The target is a DNA helicase from Candidatus Woesearchaeota archaeon, possibly a single domain of it.

Target sequence: MIKIKTNQRIFITGKTQSGKTNFAKYLIRQLKNYIIYDIKREYSSFGIVVHTKKEFLISLKRGYSQIVIQPNDLSKENFNEICQIIFQKLTNIMLIVDEVHKFCTKSSIPYYLNAIVTVGASLGIGFMGISQRCANVHNDILASSEYIISFYQFLDNDINKLKEFLGTEAEKLKDIEYYYFLMFSIFDKKIKFYKPIKKI

Starting nanobody, numbered sequentially rather than by an antibody scheme: QVQLQESGGGLVQPGGSLRLSCAASGSISSANALGWYRQAPGKQREQVATISSSGNTAYADSVKGRFTISRDNAKNTVYLQMNSLKPEDTAVYYCNAVYVGGGLDRSHSWGQGTQVTVSS

Every structure and binding outcome described here is computed, not measured.

## Trial 1: Positions 32 and 98

What happens with Asn32Phe in the binder's CDR1 and Val98Phe in CDR3?

Result: The pair is predicted to impair binding severely. In the starting design, Asn32 hydrogen-bonds to the backbone of target Ser122, and Val98 rests against target Leu123. Phenylalanine cannot make that bond and may crowd either site, though the variant's placement is too uncertain to tell. The starting sequence remains the working design.

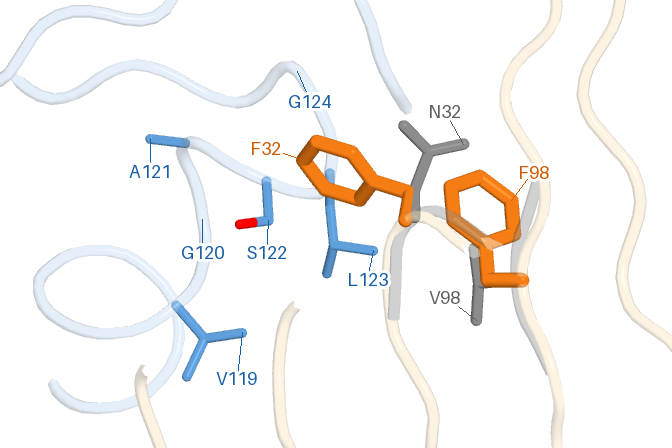
Asn32Phe and Val98Phe overlaid on the earlier pose near target Ser122 and Leu123, with old side chains gray, new ones orange and target residues blue. Throughout, dashed lines are the polar contacts of just the one model drawn; the text follows the consensus of the predictions, so the two can differ.

## Trial 2: Positions 104 and 108

How do Leu104Ser and His108Phe, both in CDR3, affect binding?

Result: Predicted affinity is much lower. Binder Leu104 lies against target Asn33, Ser65 and Ile93, while His108 hydrogen-bonds to the backbone of target Gln88. No reliable pose emerges, but serine offers less packing surface and phenylalanine lacks histidine's polar nitrogens, so either could be responsible. Neither is kept.

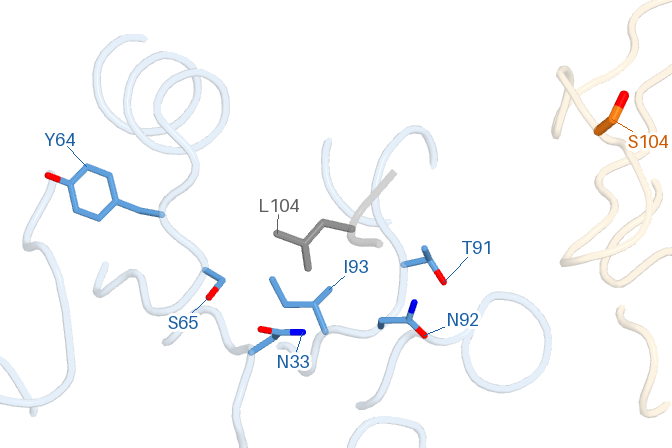
Leu104Ser overlaid on the earlier pose, beside target Asn33, Ser65 and Ile93.

## Trial 3: Positions 32 and 105

What if Asn32Phe is paired with Asp105Gly in CDR3?

Result: This is predicted to be very harmful, and it is discarded. The variant cannot be placed with confidence. Binder Asp105 only grazes target Lys89, Leu90 and Thr91, although glycine could loosen the loop. Asn32Phe recurs from trial 1, suggesting without proving that its lost bond to target Ser122 matters.

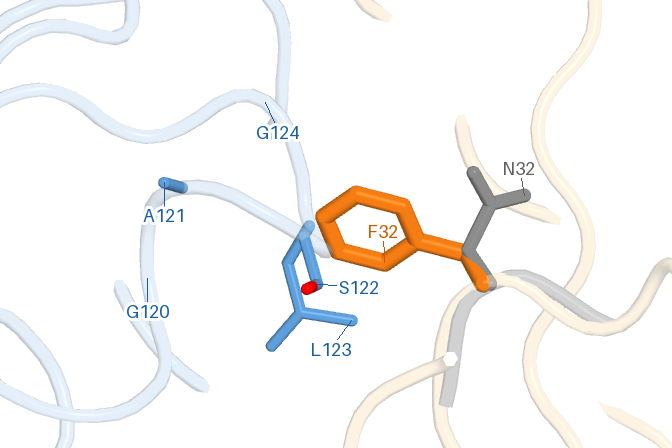
Asn32Phe overlaid on the earlier pose, near target Ser122 and Leu123.

## Trial 4: Positions 33 and 59

What is the effect of Ala33Ser in CDR1 with Tyr59Phe in CDR2?

Result: Predicted affinity falls sharply, and the working design stands. Binder Ala33 sits against target Leu123, a nonpolar neighbor that may suit a hydroxyl poorly. Binder Tyr59 only brushes target Tyr111. With no dependable pose, the contacts do not explain so large an effect from such modest replacements.

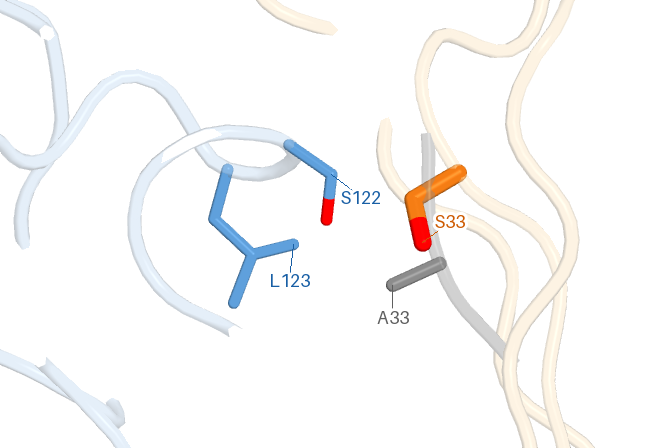
Ala33Ser beside target Ser122 and Leu123.

## Trial 5: Positions 58 and 104

How does the binder respond to Ala58His in CDR2 and Leu104His in CDR3?

Result: Together they are predicted to be harmful, so both are dropped. Binder Ala58 contacts target Ala115 on a helix, and Leu104 nestles by target Ile93. A polar ring may fit these nonpolar partners badly, but the modelled arrangement is uncertain.

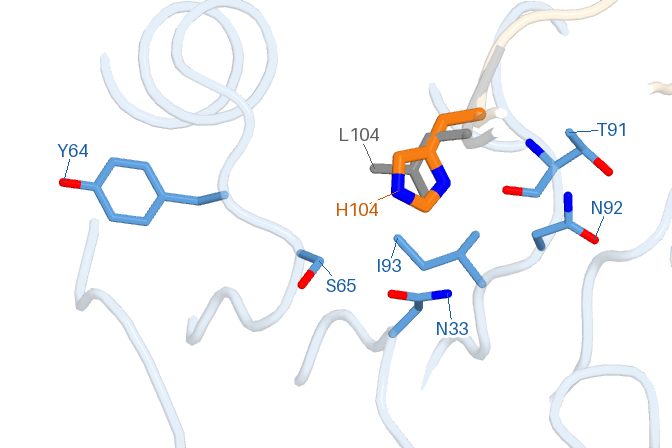
Leu104His near target Asn33, Ser65 and Ile93.

## Trial 6: Positions 50 and 100

What follows from Thr50Leu in CDR2 and Val100Phe in CDR3?

Result: Predicted affinity is lower. Binder Thr50 has only glancing contact with target Phe87 and Val119, while Val100 fits against target Thr91 and Leu123. The larger replacements may overfill these spaces, though no trustworthy pose confirms it. The working design is unchanged.

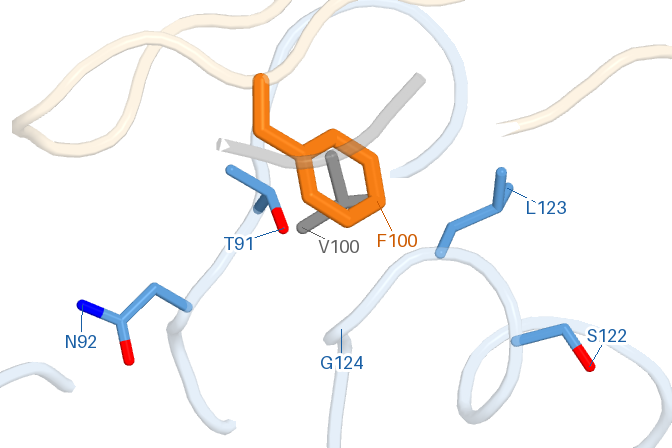
Val100Phe beside target Thr91 and Leu123.

## Trial 7: Positions 52 and 104

What do Ser52Leu in CDR2 and Leu104Arg in CDR3 do?

Result: They are predicted to impair binding greatly and are set aside. Leucine cannot reproduce binder Ser52's hydrogen bond to target Ser122, and arginine brings charge to the site by target Ile93. The pose is unresolved, but serine, histidine and arginine at 104 have all accompanied predicted losses, consistent with a preference for leucine's nonpolar bulk.

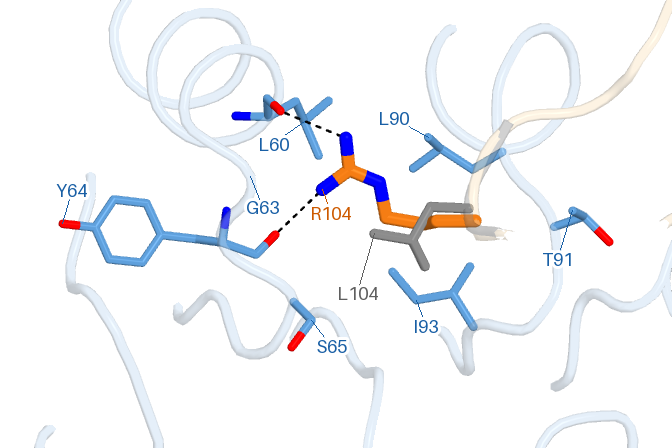
Leu104Arg near target Ser65, Thr91 and Ile93.

## Trial 8: Positions 54 and 105

How does the design fare with Ser54Arg in CDR2 and Asp105Glu in CDR3?

Result: The pair is predicted to be helpful and enters the working design. Binder Ser54 skimmed target Ser122, whereas Arg54 has no consistent partner. Glu105 keeps aspartate's charge and its light contact with target Lys89 and Thr91, but no longer touches Leu90. Binder framework residue Gln47 also stops packing against target Phe87. These contacts do not account for the gain.

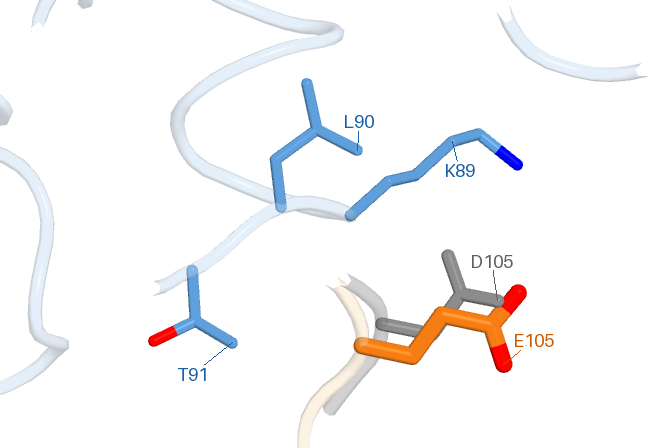
Asp105Glu beside target Lys89, Leu90 and Thr91.

## Trial 9: Positions 57 and 106

What comes of Thr57Ile in CDR2 with Arg106Glu in CDR3?

Result: A large drop in affinity is predicted, and neither is retained. Binder Thr57 is marginal, grazing target Thr118 and Val119. Binder Arg106, however, hydrogen-bonds to the backbone of target Phe87 and Leu90 and lies against Gln88, Thr91 and Leu123. Glutamate's side chain cannot donate hydrogen bonds to backbone carbonyls, a plausible cause, although the variant has no convincing pose.

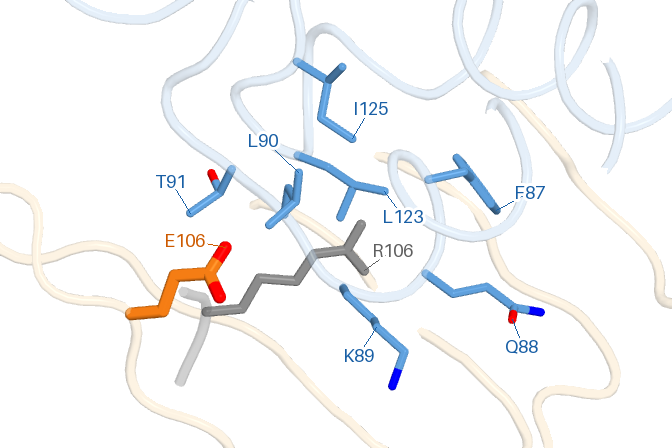
Arg106Glu overlaid on the earlier pose, near target Phe87, Gln88 and Leu90.

## Trial 10: Positions 53 and 58

How do Ser53Asn and Ala58Ile, both in CDR2, change the prediction?

Result: They are predicted to improve binding, and both are carried forward. Binder Ser53 only brushed target Ser122; the longer Asn53 hydrogen-bonds to it, and Ser52's bond to the same residue reappears. Ile58 extends alanine's contact with target Ala115 to Tyr111 and Val119. This helix face seems to welcome aliphatic bulk more than the histidine of trial 5, though neither replacement is tested alone.

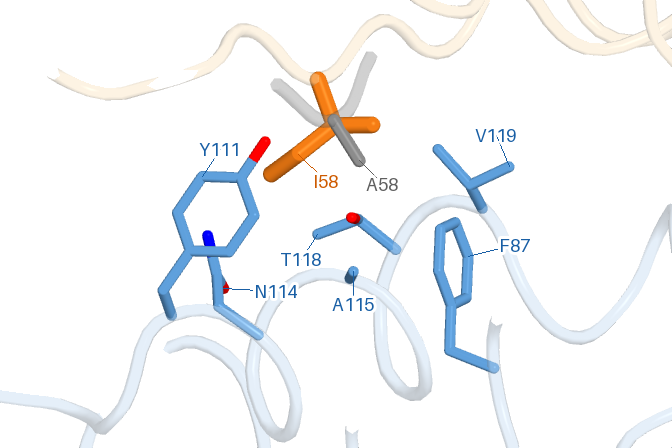
Ala58Ile near target Tyr111, Ala115 and Val119.

## Trial 11: Positions 52 and 59

What happens when CDR2 receives Ser52Arg and Tyr59Leu?

Result: Predicted affinity is far lower, leaving the working design as it was. The new pose is unreliable. As with leucine in trial 7, a larger residue displaces binder Ser52 beside target Ser122, suggesting that space there is tight. Binder Tyr59 now bonds to target Tyr111 through its backbone, which leucine could in principle preserve.

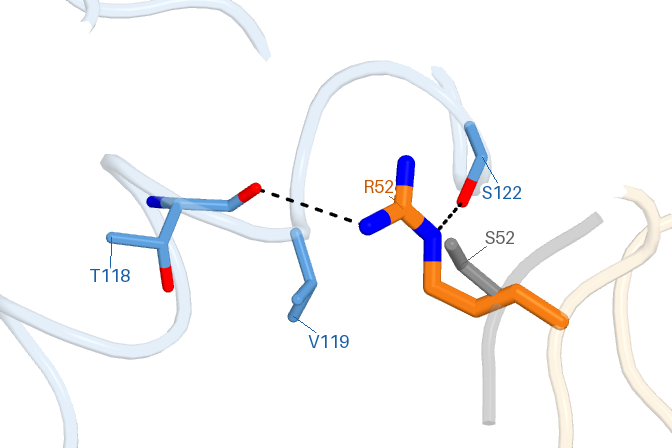
Ser52Arg near target Thr118, Val119 and Ser122.

## Trial 12: Positions 100 and 103

What about Val100Tyr and Gly103Ser, both in CDR3?

Result: The combination is predicted to be highly harmful and is not adopted. Tyrosine, like phenylalanine earlier, may be too large for binder Val100's place by target Thr91 and Leu123. Binder Gly103's backbone hydrogen-bonds to target Asn92, possibly in a shape that serine adopts less easily. Without a credible pose, both explanations are tentative.

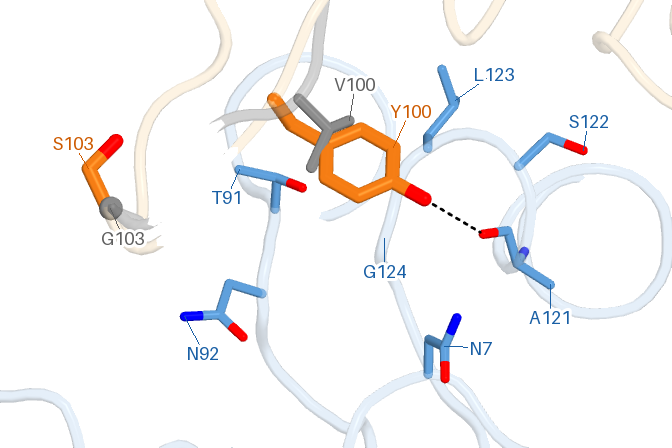
Val100Tyr and Gly103Ser near target Thr91, Asn92 and Leu123.

## Trial 13: Positions 57 and 59

How does binding respond to Thr57Gln and Tyr59Lys in CDR2?

Result: The pair is predicted to be harmless but brings no clear gain, so it is not kept. Binder Thr57 grazed target Val119, and Gln57 grazes both Thr118 and Val119. Lys59 retains the backbone hydrogen bond to target Tyr111. The tyrosine ring therefore looks dispensable, hinting that the partner replacements mattered more in trials 4 and 11.

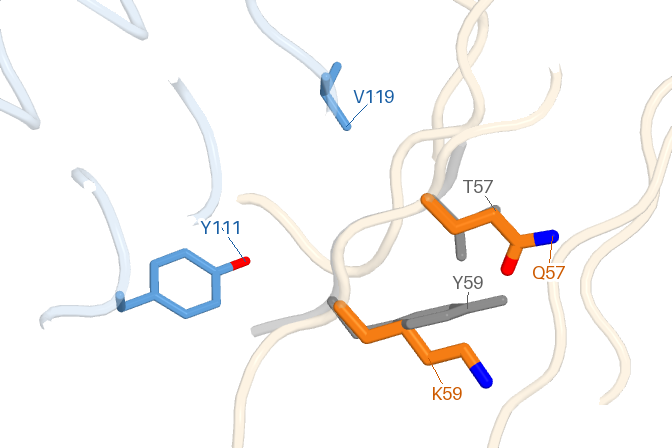
Tyr59Lys and Thr57Gln near target Tyr111 and Val119.

## Trial 14: Positions 100 and 102

What is the effect of Val100Ser and Gly102His in CDR3?

Result: These are predicted to impair binding, and the working design stays. Binder Ser100 still contacts target Thr91 and hydrogen-bonds to it and to the Leu123 backbone, but gives up valine's packing against Leu123. His102 loses glycine's backbone bond to target Asn92 and merely brushes it. Elsewhere, binder Ile58 gains contact with target Asn114 and Arg106 with target Leu90, while binder Tyr59's backbone bond disappears. The new interactions apparently do not repay the losses.

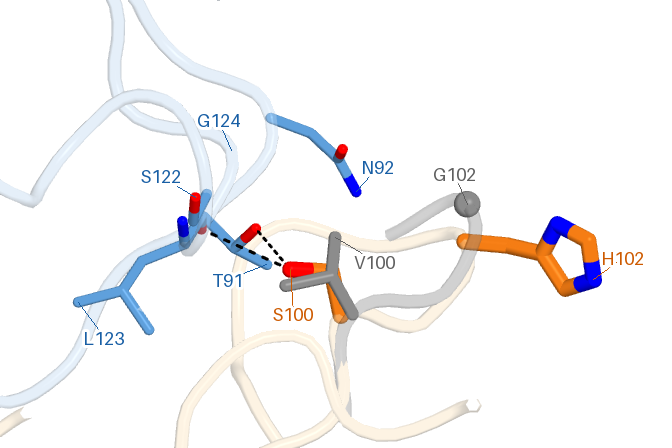
Val100Ser and Gly102His near target Thr91, Asn92 and Leu123.

## Trial 15: Positions 56 and 106

What do Asn56Asp in CDR2 and Arg106Gln in CDR3 do?

Result: Predicted affinity is much higher, and both join the working design. Binder Asn56 rested against target Thr118, whereas Asp56 only skims Thr118 and Val119. Gln106 keeps arginine's bonds to the backbone of target Phe87 and Leu90 and its contact with Gln88. It trades packing on Thr91 and Leu123 for Lys89 and Leu90, and adds a backbone-to-backbone bond with Lys89.

Binder Arg54 now reaches target Ala121, and binder His108 regains its bond to target Gln88's backbone, although binder Tyr59's bond is lost. Unlike glutamate, glutamine can still donate hydrogen bonds, and it may fit this helix end more closely than arginine. Asp56's share of the gain is unknown.

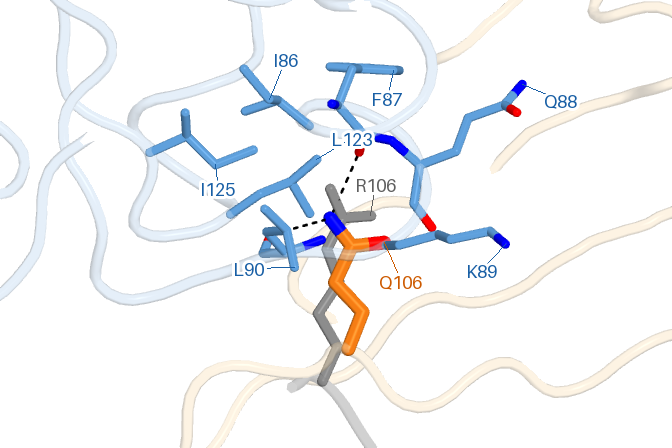
Arg106Gln beside target Phe87, Gln88, Lys89 and Leu90.

## What the target wants

The best design overall carries Ser53Asn, Ser54Arg, Asn56Asp, Ala58Ile, Asp105Glu and Arg106Gln. Its interface is confidently modelled, and its predicted affinity is far above the starting nanobody's.

Final sequence: QVQLQESGGGLVQPGGSLRLSCAASGSISSANALGWYRQAPGKQREQVATISNRGDTIYADSVKGRFTISRDNAKNTVYLQMNSLKPEDTAVYYCNAVYVGGGLEQSHSWGQGTQVTVSS

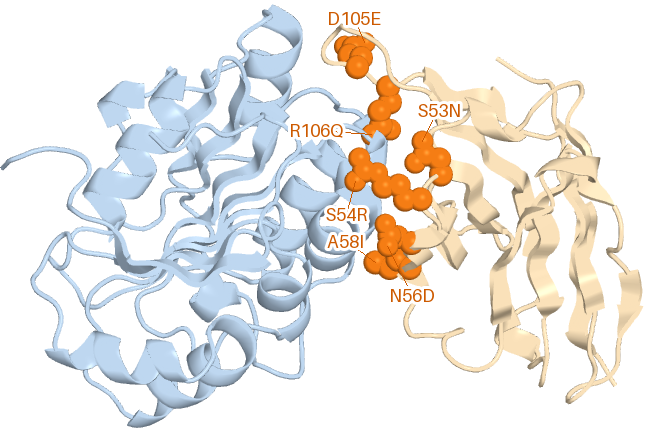
The final complex, with the target pale blue, the binder pale orange and side chains that differ from the start as orange spheres.

Because replacements came in pairs, preferences at single positions are inferences. Around target Ser122, the predictions favor compact polar residues: binder Asn32, Ser52 and Asn53. On nonpolar surfaces they favor aliphatic side chains, with binder Ile58 against target Tyr111, Ala115 and Val119, and binder Val98 and Val100 against target Leu123.

Along CDR3, they favor glycines at 101 to 103, whose backbones bond to target Asn92, followed by Leu104, which packs by target Asn33 and Ser65 and pairs its backbone with Thr91. The target backbone from Phe87 to Leu90 appears to suit hydrogen-bond donors, namely binder Gln106 and His108. Binder positions 57 and 59 seem to tolerate some change.

The predictions argue against aromatic rings at binder positions 32, 98 and 100, large residues at 52, polar ones at 104, a negative charge at 106, and side chains at 102 or 103.